Researcher: The target is a carboxymuconolactone decarboxylase-like domain-containing protein from Gammaproteobacteria: MNDDEKTRDYNKAVAAFAKRYLPYKQPLLKTIENFSPELADVVIRHGLYEIWEEMTPLLSYRDKEIATLAALITDNTVMKEITAHTENCLIQGMSKKEVLEILTVLTLYIGVPKIINVMDAVKQAFENYDQHIKNKG

The starting design is a 71-residue minibinder: SDVPESLIEPGDSPDDVMQLKFLVRMGKQTLRYYGGNKSHPRVQDVFSEYEDVLREYQGEKFVDKFRQALA

Co-folded model of the target and the binder:
């Protein structure tokens, strides 16, 4: 991939990030870039654009967020990412009750203790989303 | 900041201002990459895409602010 194509794709990833994440997450983009340009290429250009847009056109953003949230909750160790992707589900129009139904379904497959373990991360996402809505007036 | 303070109004949501500042900074980064050439097709495509995000999520007034900041 040449430098023009990488720059184009990165700019598309920026637009995707702006649509899919709450604005308070925007400093993370610069933090990743400063930490490692190679990691930024993987996470931002490849992840947010190539995988989530170009390579997966059939699934909606909502569909992909649900799949991602289920995977992260099953891993059960990545609380910041569980919070972020719960927020992203809400941005895609999912209600808090629908999010709680995801947790309910997952109880069947990963058990009550793991679901309890992620409750605080999910509650934090609900609070962050409510604050965003309040900030918009 | 790359956004003139005169474009930020007292009634503007803090989150909307954050979004504007973010996209203006990234738009200026793209413009610098192409040597300041606003007529370059890739610059035009990127500006159009960022304007569409602002129109959908922040409103037409923020599209105008973006255009002025990149003028």
């Amino acid at each position: 991939m040449n430098d023009d194509e990488k720059t184009r794709d990165y700019n598309k990833a920026v637009a995707a990030f702006a649509k899919r994440y709450l604005p308070y997450k925007q400093p993370l983009l610069k933090t990743i870039e400063n930490f490692s340009p190679e990691l930024a290429d993987v996470v931002i250009r490849h992840g947010l654009y190539e995988i989530w847009e170009e390579m997966t056109p059939l699934l909606s953003y909502r569909d992909k967020e649900i799949a991602t949230l289920a995977a992260l909750i099953t891993d059960n160790t990545v609380m910041k990412e569980i919070t972020a992707h719960t927020e992203n589900c809400l941005i895609q129009g999912m209600s808090k009750k629908e999010v709680l139904e995801i947790l309910t379904v997952l109880t069947l497959y990963i058990g009550v203790p793991k679901i309890i373990n992620v409750m605080d991360a999910v509650k934090q996402a609900f609070e962050n989303y409510d604050q965003h809505i309040k900030n918009k007036g | 900041s790359d956004v003139p303070e005169s474009l930020i109004e007292p009634g503007d949501s803090p989150d909307d201002v954050m979004q504007l500042k973010f996209l203006v900074r990234m738009g200026k980064q793209t413009l610098r990459y192409y040597g300041g050439n606003k007529s370059h097709p890739r610059v035009q495509d990127v500006f159009s895409e960022y304007e569409d995000v602002l129109r959908e999520y922040q409103g037409e007034k923020f599209v105008d602010k973006f255009r002025q900041a990149l003028a």

How does it sit?

Modeller: Two binder helices lie against a helical surface. On helix 1, F22 nestles among target V14, F17, Q26 and L29. On helix 2, Y50 covers target N11, V14 and A15. All structures and outcomes here are computed; no binder has been made or assayed.

Researcher: With that as the template, what does Q19F+R42W do?

Modeller: Predicted affinity decreases. Q19, on helix 1, hydrogen-bonds to target Q26 and the A18 backbone, which phenylalanine's side chain cannot do. R42, on helix 2, lies against target R8. The variant cannot be placed reliably, so its contacts are unknown.

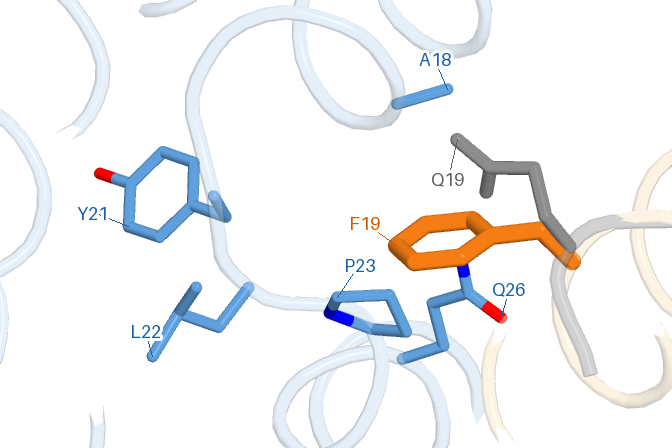
Q19F overlaid on the template's pose near target A18 and Q26, with the old side chain gray, the new one orange and target residues blue. Only one of the repeated predictions is pictured each time, with dashes for its possible hydrogen bonds; the discussion ignores those that don't recur across predictions.

Researcher: And R25S+T30V, both on helix 1?

Modeller: It scores level with the template, which stays. Serine removes a positive charge beside target K30, while valine trades a hydrogen bond to target N11 for packing. Binder Y50 also loses its bond to that residue's backbone. The effects may cancel.

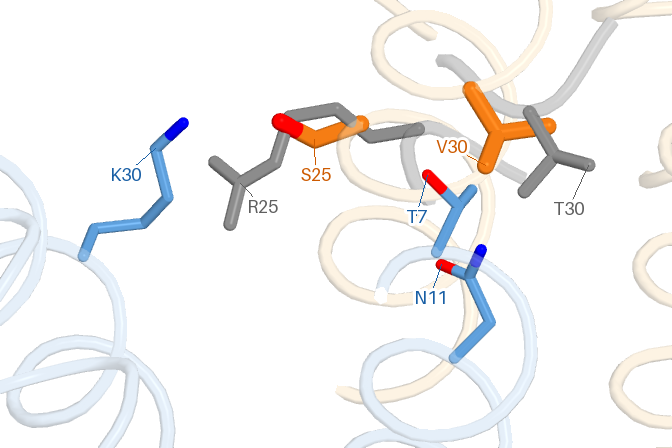
R25S+T30V with target T7, N11 and K30.

Researcher: What about S13W+Q19L?

Modeller: The pair is computed to be unfavorable. It removes the loop serine that bonds to the backbone of target N135, along with Q19's amide. No dependable pose emerges, so blaming lost hydrogen bonds is an inference.

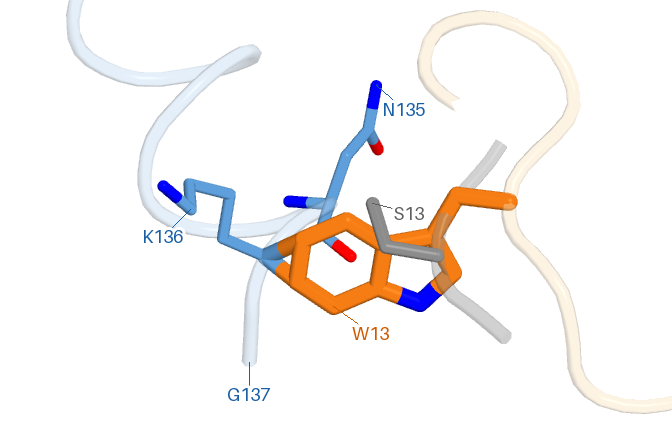
S13W beside target N135, K136 and G137.

Researcher: How does R42Y+V53S fare?

Modeller: It scores below the template. Along helix 2, R42 touches target R8 and V53 touches target K19. Tyrosine may be too bulky and serine too small, but the variant's placement is uncertain.

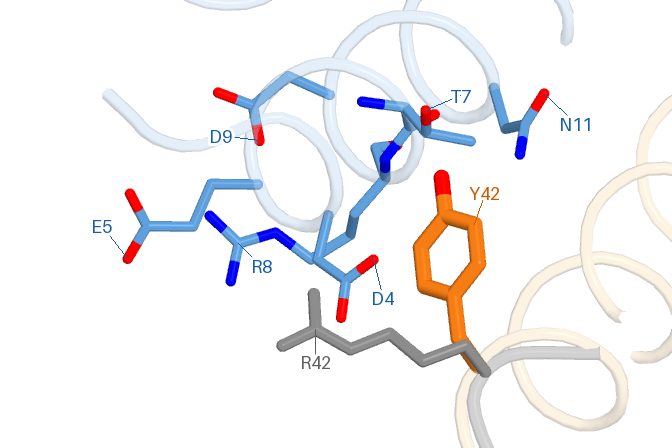
R42Y overlaid on the template's pose near target D4, T7 and R8.

Researcher: And R42V+Y57Q?

Modeller: Predicted affinity increases greatly, and this becomes the template. Arginine holds a positive charge near target R8, whereas valine fits against target D4, T7 and R8, plausibly relieving repulsion. At the other end of helix 2, Q57 bonds to the backbone of target A18, replacing tyrosine's contacts with target K19 and K136. Either swap could supply the gain.

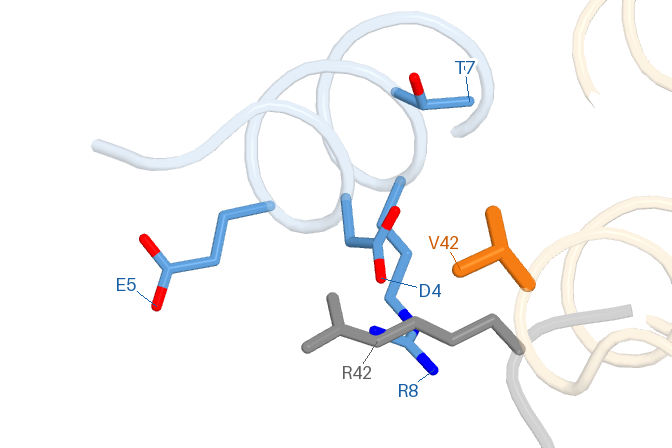
R42V among target D4, T7 and R8.

Researcher: What does F22Q+Y34R do on helix 1?

Modeller: It is predicted to destabilize the complex severely. Q22 still touches target Q26 but gives up V14, F17 and L29. R34 turns tyrosine's hydrogen bond with target D4 into a salt bridge, apparently too little to offset the lost hydrophobic packing.

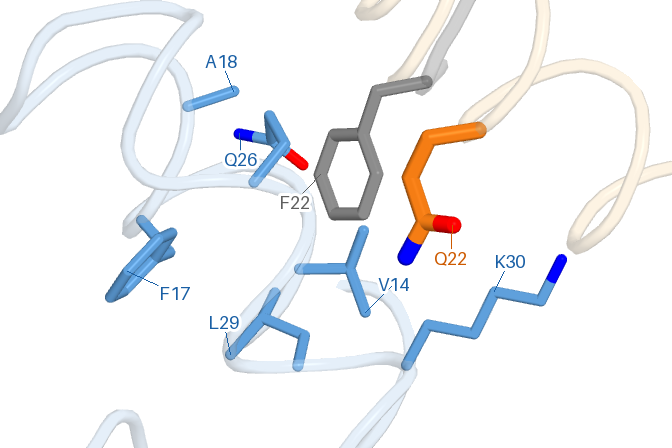
F22Q with target V14, F17, Q26 and L29.

Researcher: What about M18L+P41Q?

Modeller: That variant is far less likely to bind, by the model. M18, on helix 1, rests on target P23, while P41, on helix 2, only grazes target R8. Without a trustworthy pose, the contacts don't explain so large a drop.

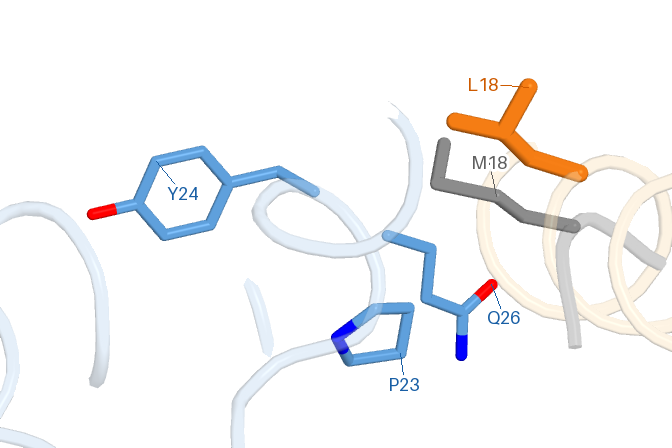
M18L overlaid on the template's pose near target P23, Y24 and Q26.

Researcher: And Q19E+V53F?

Modeller: Predicted affinity decreases sharply. Glutamate cannot donate glutamine's hydrogen bond to the backbone of target A18, and phenylalanine may crowd valine's place against target A15 and K19. Both readings are tentative, since the binder's position is unresolved.

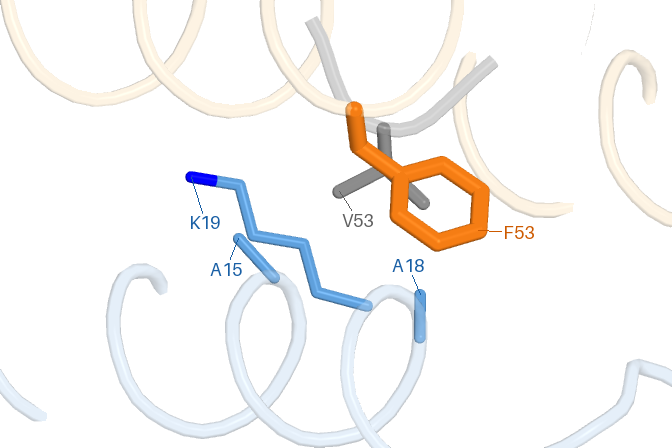
V53F beside target A15, A18 and K19.

Researcher: How does D45L+Q57S fare on helix 2?

Modeller: It scores below the template. Leucine touches target R8 but forfeits aspartate's salt bridge to it. S57 makes a backbone bond to target K136 in place of glutamine's bond to target A18, and binder Q19 releases target Q26. Those polar losses probably outweigh the gains.

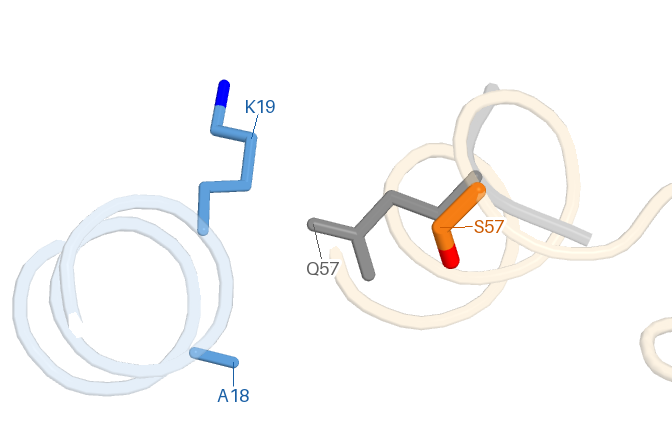
Q57S near target A18 and K19.

Researcher: What about M26F+V46A?

Modeller: The pair is predicted to stabilize the complex and is carried forward. On helix 1, F26 keeps methionine's contacts with target V14 and L29 and also reaches E33. On helix 2, A46 touches target N11 as valine does. The ring may cover the hydrophobic patch more fully, though its share isn't isolated.

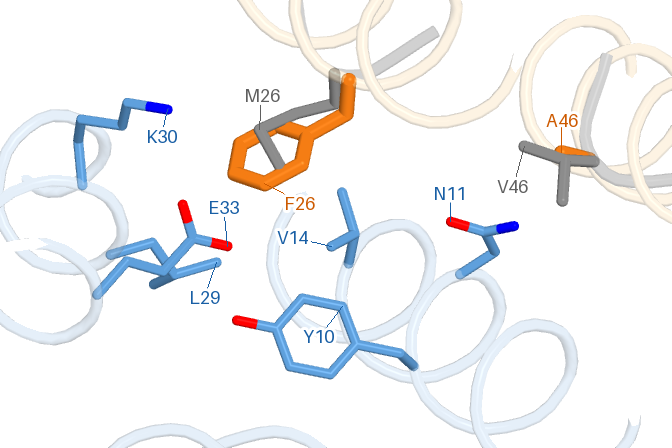
M26F+V46A with target N11, V14, L29 and E33.

Researcher: And Y34W+Y50N?

Modeller: It scores far below the template. Y34 hydrogen-bonds to target D4 and Y50 to target N11, and both press against the surface. The replacements may not reproduce that dual role, though their geometry is too uncertain to tell.

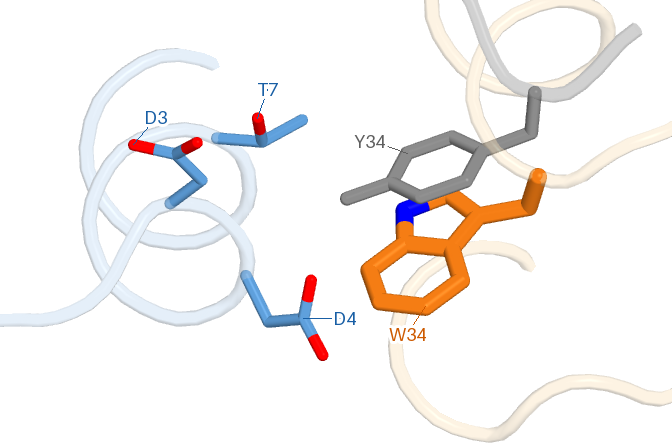
Y34W near target D3, D4 and T7.

Researcher: What does M18E+V42I do?

Modeller: Predicted affinity decreases. Glutamate only skims target P23, a nonpolar ring that presumably suits methionine better. I42 retains target D4 and T7 but loses R8, and binder D15 lets go of target N135.

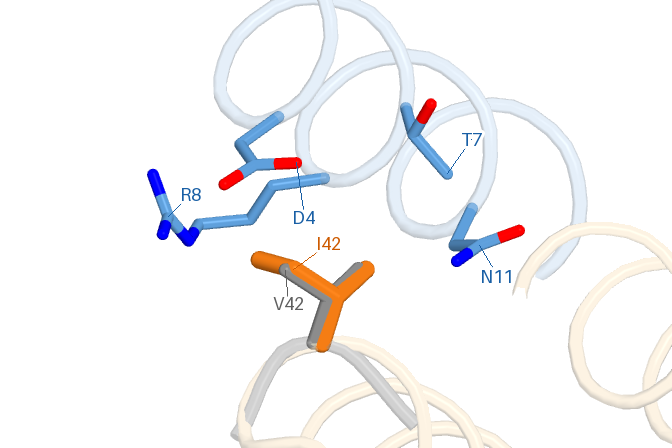
V42I with target D4, T7 and R8.

Researcher: How about R25S+Y33K?

Modeller: This is computed to be favorable and becomes the template. S25 hydrogen-bonds to target K30, which arginine hardly reaches. Further along helix 1, K33 replaces tyrosine's hydrogen bond to target D3 with a salt bridge and also bonds to target T7. Better charge matching is a plausible cause, with the credit undivided between the swaps.

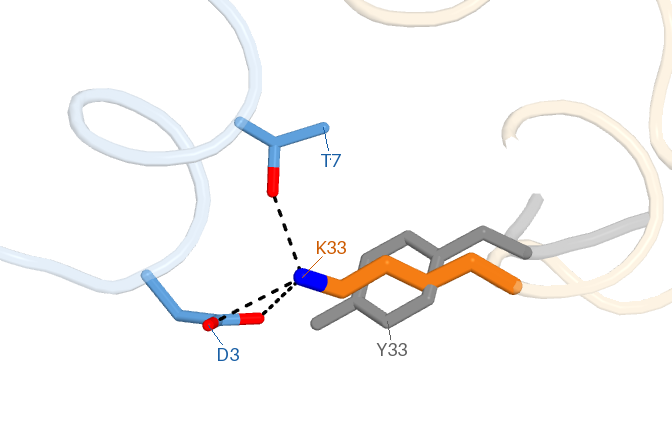
Y33K beside target D3 and T7.

Researcher: And V42I+Y50H?

Modeller: By the model, it is less likely to bind. Isoleucine keeps valine's contacts here, but histidine loses the hydrogen bond to target N11 and most of the packing across N11, V14 and A15. That suggests the smaller ring is costly, without clearing isoleucine.

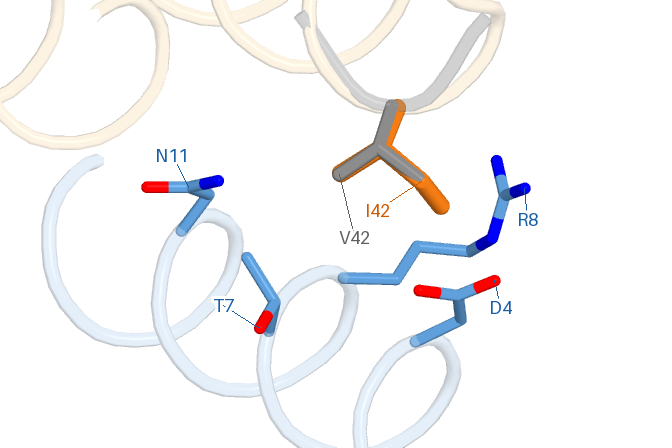
V42I among target D4, T7, R8 and N11.

Researcher: What about V42A+V53Y?

Modeller: It is computed to be strongly unfavorable. Alanine seems too short to hold target D4, T7 and R8. Y53 stays against target K19 and bonds to the A18 backbone, but binder Q19 loses its own bond there, and binder E56 loses its salt bridge to target K19. A new contact can come at the expense of existing ones.

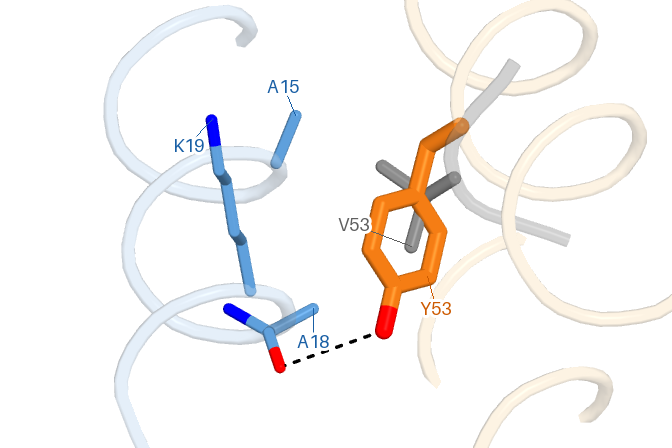
V53Y with target A15, A18 and K19.

Researcher: How does E49L+Q58S fare on helix 2?

Modeller: Predicted affinity is essentially unchanged, so the template stays. Leucine settles against target N11 and K12, where glutamate makes little contact, but binder Q19 loses its hold on target A18, perhaps offsetting that. Neither residue at 58 engages the target consistently.

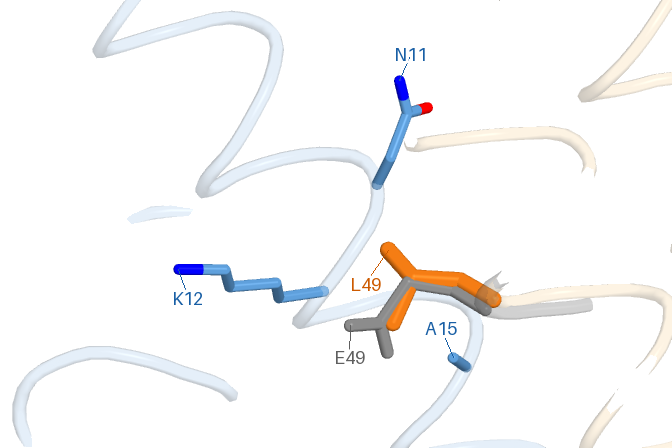
E49L near target N11, K12 and A15.

Researcher: And Y34S+V42R?

Modeller: The swaps are predicted to destabilize the complex greatly. Serine abandons tyrosine's bond and packing with target D4. Arginine touches target D4 but no longer T7 or R8, and binder K33 loses its links to target D3 and T7. This whole end of the interface appears to loosen.

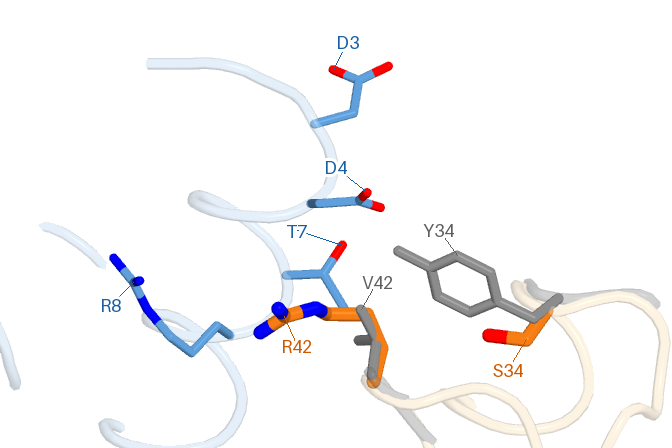
Y34S+V42R with target D3, D4, T7 and R8.

Researcher: What does S25R+V42N do?

Modeller: It scores below the template. R25 gains a salt bridge to target E33, but puts a like charge beside target K30, which loses its hydrogen bonds to binder positions 25 and 29. N42 exchanges valine's packing for a bond to the backbone of target D4. Either trade could be responsible.

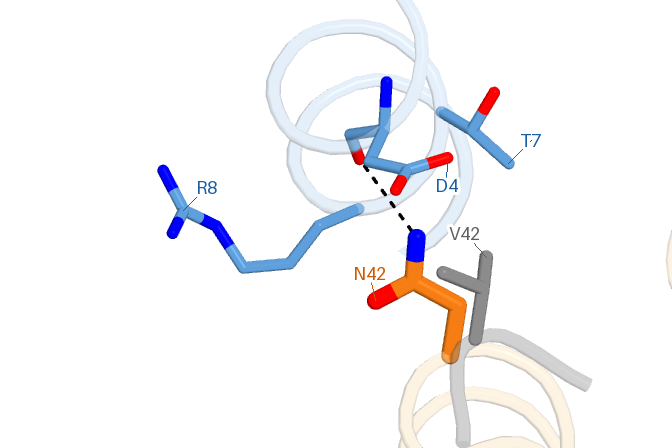
V42N beside target D4, T7 and R8.

Researcher: Which design ranks best overall?

Modeller: The one carrying R25S+M26F+Y33K+R42V+V46A+Y57Q, which scores far above the start and has a confidently predicted interface: SDVPESLIEPGDSPDDVMQLKFLVSFGKQTLRKYGGNKSHPVVQDAFSEYEDVLREQQGEKFVDKFRQALA

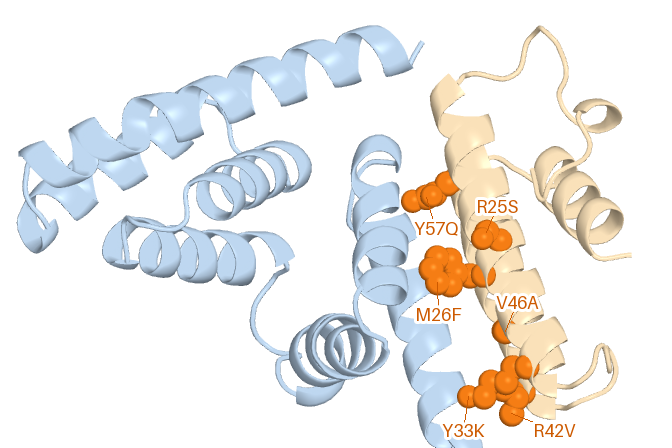
The final complex, with the target pale blue, the binder pale orange and side chains that differ from the start as orange spheres.

Researcher: So what does this target want from a binder?

Modeller: The swaps come in pairs, so preferences at single positions are inferred. The predictions favor an aromatic center, with binder F22, F26 and Y50 around target V14, and Y50 also bonding to target N11. They favor valine at 42, against target D4, T7 and R8, and at 53, against target A15 and K19, along with M18 on target P23.

Around that packing, they favor matched polar partners: Q19 for target A18 and Q26, S25 for target K30, and Y34 for target D4. Binder K33, D45 and E56 supply opposite charges for target D3, R8 and K19, respectively.

They disfavor positive charge beside target R8 or K30, replacing Q19, exchanging the rings at 22, 34 or 50, and making either valine larger, smaller or polar. An added salt bridge is not expected to rescue a variant that gives up this packing.